# Mutating a minibinder against an ankyrin repeat protein

Our target is an ankyrin repeat protein from Rhodanobacter sp. MP1X3.

Target sequence: MPQPADVIKLLLEFGAKPNAQSYFGTNALYDAIDADDVDAARALIDGGLDINSTLDASMPGEVQPWYRGQTALMHALGRYDLTNVHAGKRMIGMLLQRGANPNVLPYGRFISDCGQGTPPCSFSGETPLSYEARLGYTAYAQLLLEHGAKPDAARADGAKPKDIAAKAGHLETSKVIGRHEK

Starting binder: SKKEKLFKLLEEFLEEVKKDPDKIETALGILFLIGVVNDKEVAKKALEKFEKYEDLFDKKRYKFEKDNIEKI

The predicted pose of the binder on its target:
Amino acid sequence: MPQPADVIKLLLEFGAKPNAQSYFGTNALYDAIDADDVDAARALIDGGLDINSTLDASMPGEVQPWYRGQTALMHALGRYDLTNVHAGKRMIGMLLQRGANPNVLPYGRFISDCGQGTPPCSFSGETPLSYEARLGYTAYAQLLLEHGAKPDAARADGAKPKDIAAKAGHLETSKVIGRHEK
Amino acid sequence: SKKEKLFKLLEEFLEEVKKDPDKIETALGILFLIGVVNDKEVAKKALEKFEKYEDLFDKKRYKFEKDNIEKI
Repeated sequence: MPQPADVIKLLLEFGAKPNAQSYFGTNALYDAIDADDVDAARALIDGGLDINSTLDASMPGEVQPWYRGQTALMHALGRYDLTNVHAGKRMIGMLLQRGANPNVLPYGRFISDCGQGTPPCSFSGETPLSYEARLGYTAYAQLLLEHGAKPDAARADGAKPKDIAAKAGHLETSKVIGRHEK
Repeated sequence: SKKEKLFKLLEEFLEEVKKDPDKIETALGILFLIGVVNDKEVAKKALEKFEKYEDLFDKKRYKFEKDNIEKI
């Protein structure tokens, strides 16, 4: 079967520049994440895409202002929940293995704003780990911690990831985060 | 040739997109990449492969990417 990664590799051989921004101020990596295509995403990164580039709301698409500063890792974390955990672990794990920063600054968002949308949503100022802690997604919190996420990085209101998880009722997530605070 | 391989794989992939809407976003990412290759004839021929599939894609996004390719 034809694989998008094979087409992408050929286009890279014809000199495609994967870091250029597209319609939404994004790049092809965001499209590969939306398609849940780990091999396409990997081919783009191996072709020189800057895995830690951020969204730029200046492009003509319908980028919501709260996505400004989002990275591919944040986008992937917002896309995957526990109904697709195997796919999520593959994509998020691949991104982290390829150098995605698990400690990105909290000015970007992972999905729509909780103040303007219904759950699932995100709050401004959440780190990758505090976002997963609030949602109780232990598998993704573990991946972040294993790749250097700071377990005690407070979000803007001073709340730490372990306590965010506990307050939300996610005891296993809270325990996993607490083990890494040492 | 490398060009023939690209055009064959691209058309085969786009036929799979008709069957699987979950691949639409990857196809749009490929269309974007076509607009940033160094070889303008390769880019324009690759765009031609998309034309019979254009109804699969969001009209605003497709027009944006097509216009970028045609500027090459």

Every structure and outcome here is a computed prediction, with no affinity measurement behind it.

## V42I

We begin in the binder's third helix, where V42 rests against target F14. Isoleucine is predicted to improve binding, so this variant becomes our reference. I42 touches the same ring, and binder N38 loses its hydrogen bonds to the target. The contacts offer no clear reason for the gain.

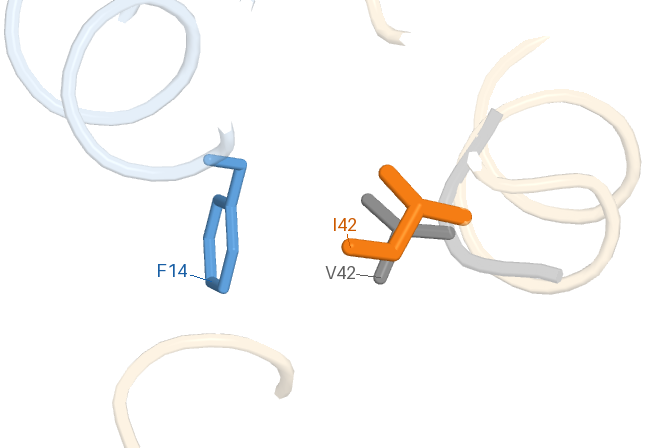
V42I beside target F14, with the old side chain gray, the new one orange and target residues blue. In every panel, a dashed line is a polar contact in that particular model; the text follows the consensus of the predictions, so the two can differ.

## L10Q + F64K

Binder L10, in helix 1, grazes target V7, while F64, in helix 4, lies against target Y23 and P60. The pair comes out behind in the prediction. Q10 remains marginal, K64 touches only Y23, and binder R61 stops packing on that tyrosine. Perhaps this patch prefers an aromatic partner, though either mutation could contribute.

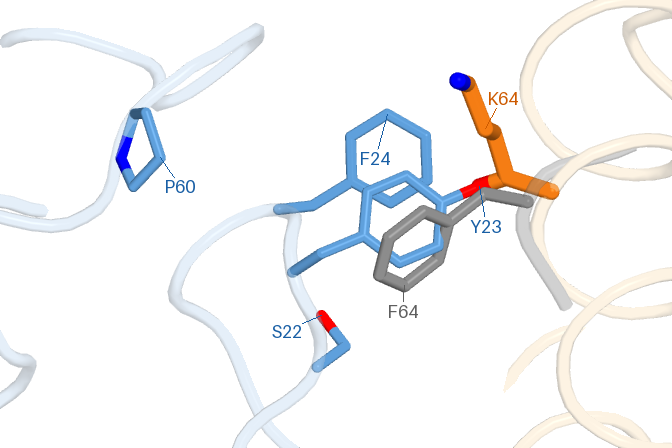
F64K with target S22, Y23, F24 and P60.

## F32T + F64Y

Now take F64 together with helix 2 residue F32, which covers target A20, Q21, S22 and A28. This variant is a better predicted binder and becomes the reference. T32 keeps A20 and S22, while Y64 meets S22 and Y23. Both bring hydroxyls that may suit this partly polar loop, but we cannot divide the credit.

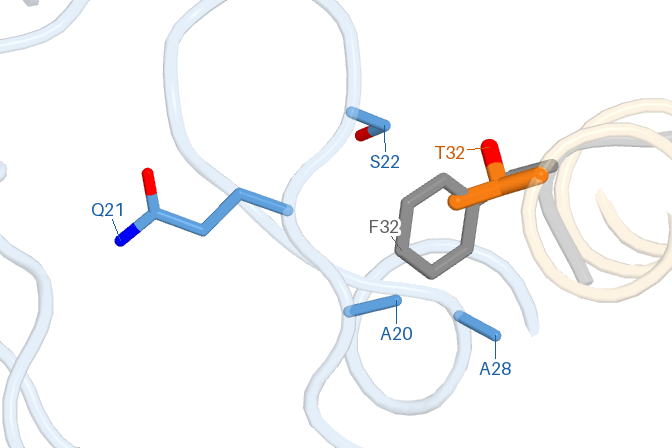
F32T with target A20, Q21, S22 and A28.

## L6E + E25S + E65G

Binder L6 sits against target L10, L11 and F14. E25, in helix 2, lies by target D31 and D34, and E65, in helix 4, brushes target S22 and Y23. The combination is predicted to be severely damaging. E6 retains L10 and F14, S25 retains D31, and G65 has no lasting contact. A charge against that greasy patch is one plausible cost; a glycine loosening helix 4 is another.

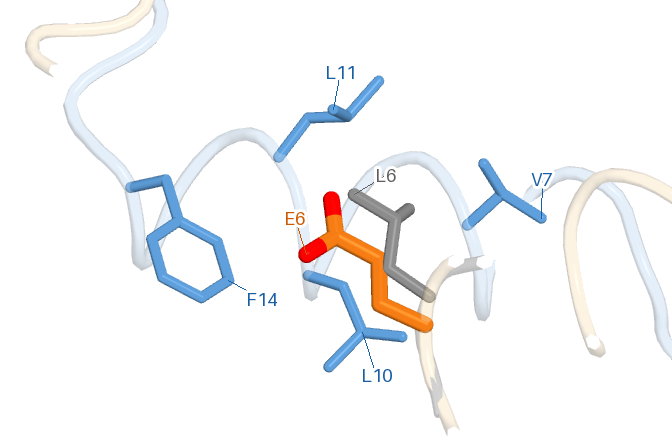
L6E with target V7, L10, L11 and F14.

## L10Q + L33K + V36F

Here the peripheral binder L10 changes along with two helix 2 residues. L33 nestles among target I8, L11, A16, A28 and L44, and V36 touches target A16 and A20. The variant comes out far behind in the prediction. Its placement is too uncertain for us to read contacts. Burying a lysine among nonpolar groups could be costly, as could crowding a phenylalanine against the target's loop.

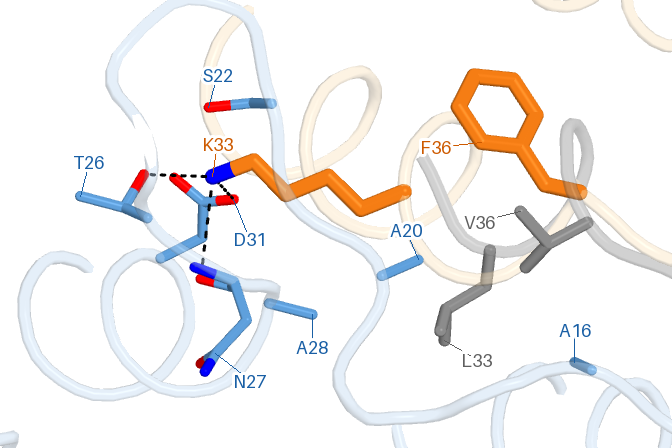
L33K and V36F with target A16, A20, S22, T26, N27, A28 and D31.

## R61N

In helix 4, R61 leans on target Y23 and forms a salt bridge with target D31. Asparagine is predicted to impair binding. N61 still touches Y23 and adds target F24, but the salt bridge is gone. With only one mutation, we can reasonably infer that arginine's reach and positive charge are useful here.

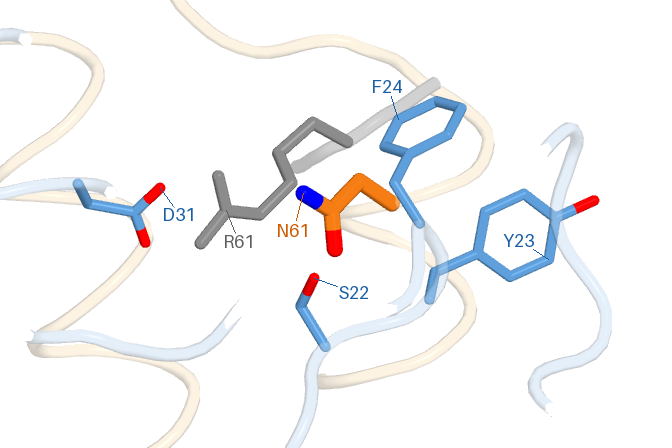
R61N with target S22, Y23, F24 and D31.

## E25P + V36A + K60E

Binder E25 holds its negative charge close to target D31, V36 touches target A16 and A20, and K60, in helix 4, lies on target Y23. The trio is predicted to be advantageous, and we adopt it as the reference.

P25 fits against target D31, D34 and A35 without the charge clash. A36 keeps A16 and makes a backbone hydrogen bond with target K17, as V36 did in the starting design. E60 hydrogen-bonds to Y23. Relief of repulsion is an appealing explanation, although no mutation is tested alone.

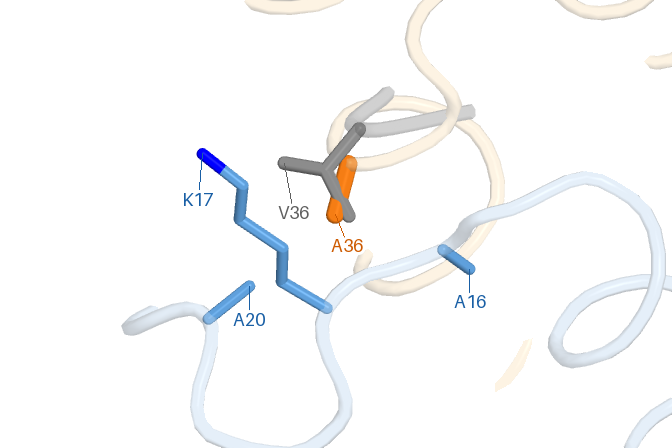
V36A with target A16, K17 and A20.

## F13L + I34V + I42V

Binder F13, I34 and I42 touch target P4, L11 and F14, respectively. Shrinking all three leaves predicted binding about level, so the reference stays. Each keeps its partner, and L13 also reaches target V7. Smaller hydrophobic groups seem adequate, and the earlier advantage of I42 does not show in this combination.

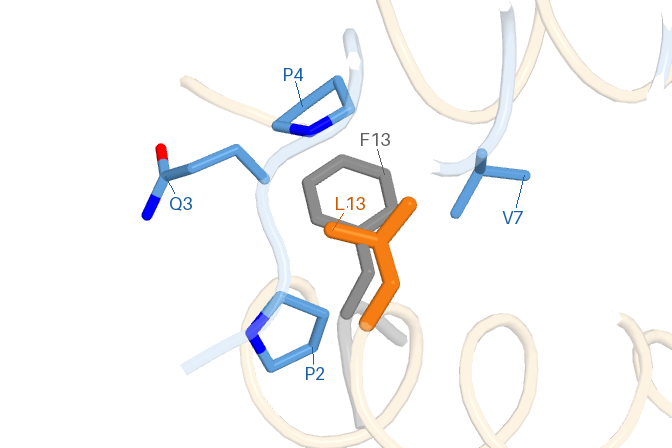
F13L with target P2, Q3, P4 and V7.

## K3M + I30V + V37F

Binder K3 lies along target F14, and I30, in helix 2, covers target P4, V7 and I8. V37, in the following loop, meets target F14 and A16. We get a poorer predicted binder. F37 adds target L11, but M3 hardly reaches F14, V30 trades P4 and I8 for L11, and binder K2 loses its salt bridge to target E13. The bulkier ring may nudge helix 1 aside, though any of the three could be responsible.

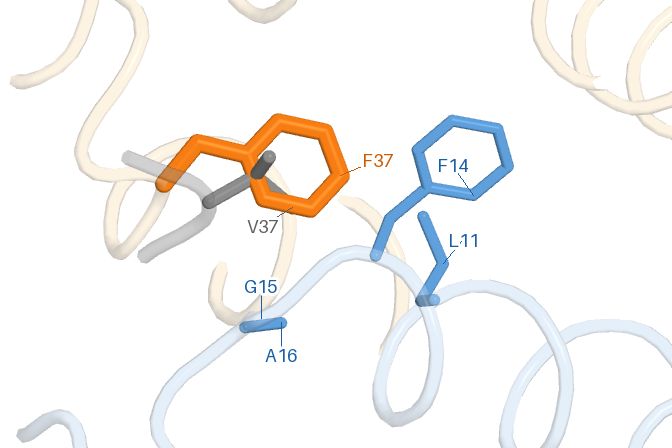
V37F with target L11, F14, G15 and A16.

## K3R + E12D + I42V

Binder K3 and I42 both contact target F14, while E12, in helix 1, touches target P2. These mutations are predicted to be tolerated, without displacing the reference. All three contacts survive, as we might expect when each residue keeps its chemical character.

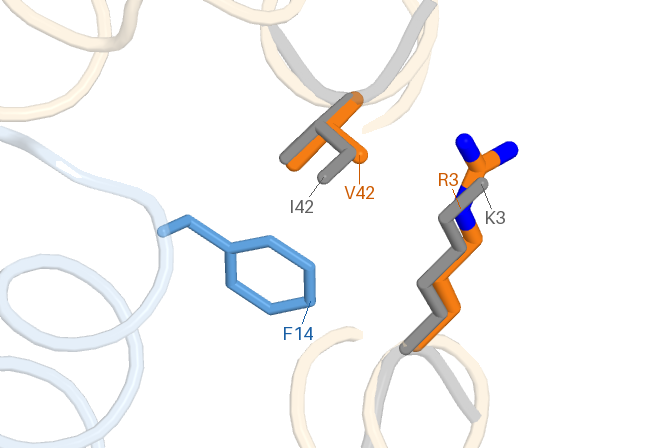
K3R and I42V beside target F14.

## L6V

Let's return to binder L6 and its partners, target L10, L11 and F14. Valine makes little difference to predicted binding, and we keep leucine. V6 gives up L11 but holds the other two. Glutamate lost that same contact earlier, so that loss alone probably does not explain the earlier setback.

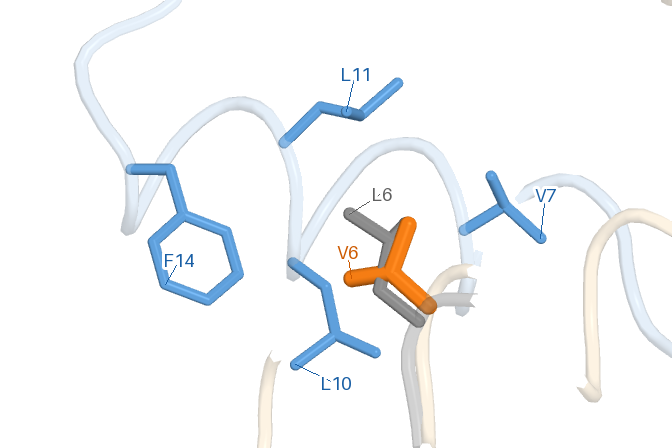
L6V with target V7, L10, L11 and F14.

## K2Q + K3E + G29V

Binder K2 forms a salt bridge with target E13 and, like K3, touches target F14. G29, in helix 2, only skims target A28 and D31. Together these mutations are predicted to impair binding.

Q2 makes a hydrogen bond in place of the salt bridge, and E3 largely leaves F14. V29 gains target I8, D31 and A32, but binder P25 loses D31 and D34, and binder I30 loses I8. Valine may be wedging its neighbors away, and the lost positive charge near E13 could also hurt.

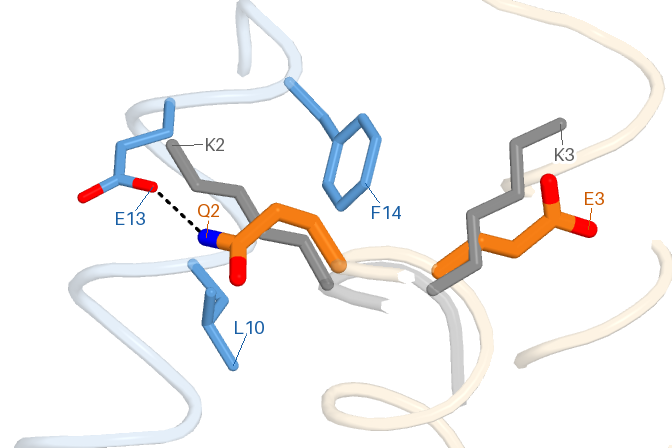
K2Q and K3E with target L10, E13 and F14.

## T26V + D67E

Binder T26, in helix 2, touches target P4 and hydrogen-bonds to target D37, whereas D67, in helix 4, has no persistent partner. The prediction is essentially unchanged, and so is our reference. V26 keeps P4 and adds target A35, while E67 remains unengaged. Extra nonpolar contact may offset the missing hydrogen bond.

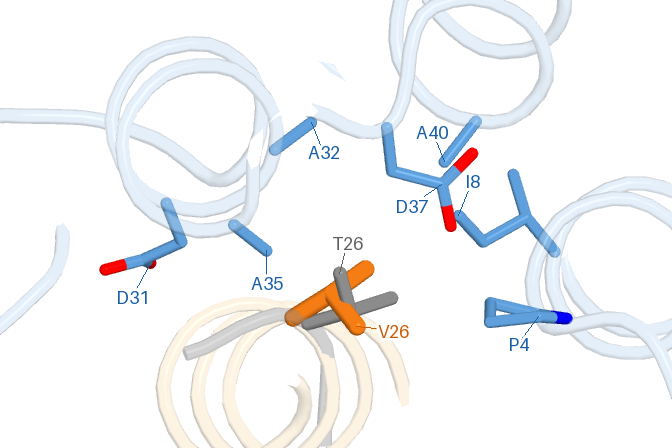
T26V with target P4, I8, D31, A32, A35, D37 and A40.

## E16R

Binder E16, in helix 1, touches target P2. Reversing its charge is predicted to be neutral, so we retain glutamate. R16 merely brushes target Q3, suggesting that this edge of the interface contributes little.

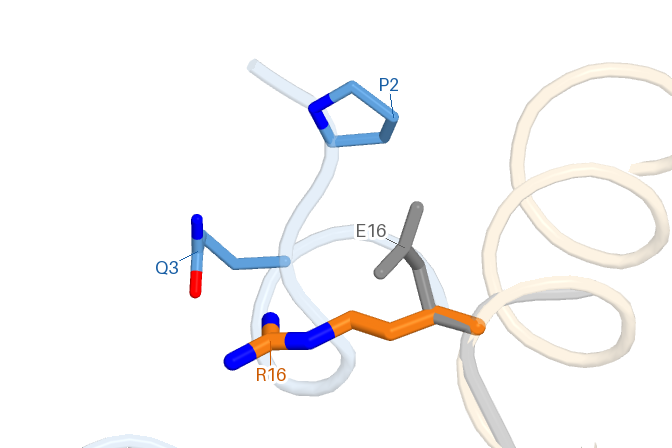
E16R with target P2 and Q3.

## L6A + L28F + E60D

Again we have binder L6 on target L10, L11 and F14, joined by helix 2 residue L28, which grazes target D31, and E60, which hydrogen-bonds to target Y23. The variant comes out even in the prediction and is not carried forward. A6 keeps L10 and F14, F28 stays peripheral, and D60 loses the hydrogen bond. That bond seems dispensable, although a new one from binder E65 to the Y23 backbone may compensate.

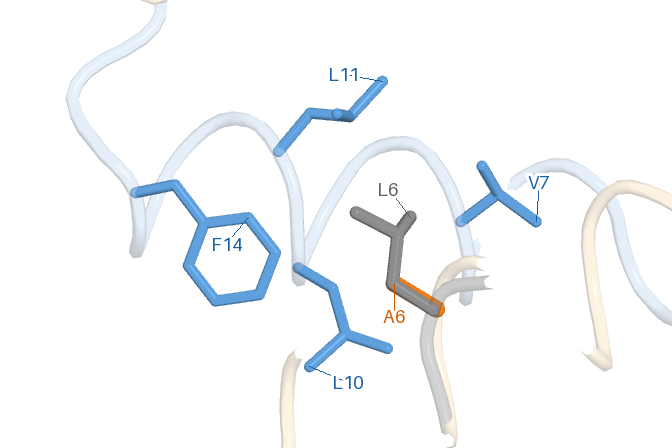
L6A with target V7, L10, L11 and F14.

## L33Y + E60F

Binder L33 now sits among target I8, A16, A28 and L44, with E60 bonded to target Y23. The two aromatic replacements are predicted to be tolerated, and the reference stands. Y33 adds target L12, P18 and A20 and hydrogen-bonds to the P18 backbone, while F60 simply rests on Y23. The pocket apparently has room for a ring, but lost contacts at binder I30 and T32 may cancel any benefit.

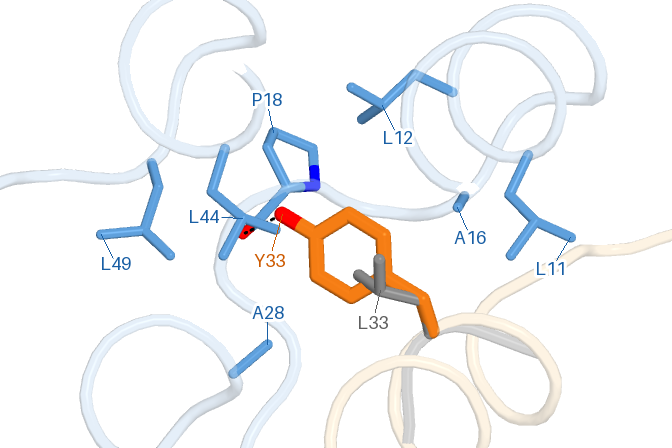
L33Y with target L11, L12, A16, P18, A28, L44 and L49.

## What the predictions favor

The best design carries E25P + F32T + V36A + V42I + K60E + F64Y. It is a far better predicted binder than the start, with a confidently modelled interface.

Final binder: SKKEKLFKLLEEFLEEVKKDPDKIPTALGILTLIGAVNDKEIAKKALEKFEKYEDLFDKERYKYEKDNIEKI

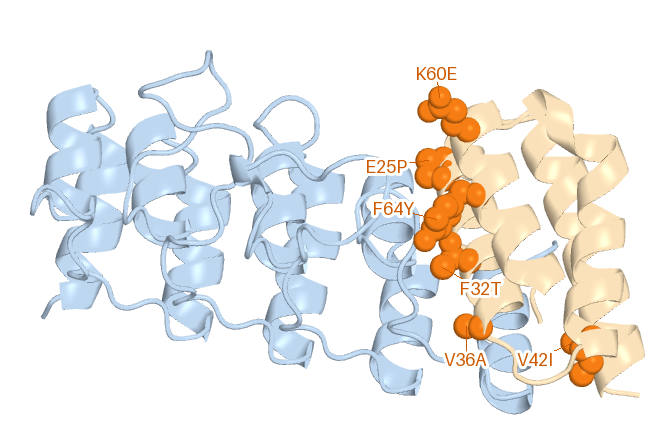
The final complex, with the target pale blue, the binder pale orange and side chains that differ from the start as orange spheres.

The predictions favor nonpolar cover for the target's first helix and the adjoining pocket, supplied by binder L6, F13, I30, L33, I34, V37 and I42. Size is negotiable at several of these: position 6 accepts valine or alanine, and position 33 accepts tyrosine. Variants putting a charge at either fall far behind in the prediction, although both carry other mutations.

Around this core, the favored design has small residues at binder positions 29, 32 and 36, an uncharged proline at 25 facing the target's aspartates, and an aromatic residue at 64 against target Y23. The clearest polar preference is for binder R61 pairing with target D31; keeping binder K2 and K3 positive near target E13 and F14 is a more tentative one. Binder positions 16, 26 and 60 look permissive.

So the predictions argue against burying charge, giving up those salt bridges, and adding bulk that displaces neighboring residues. Extra contacts alone are no assurance of better predicted binding.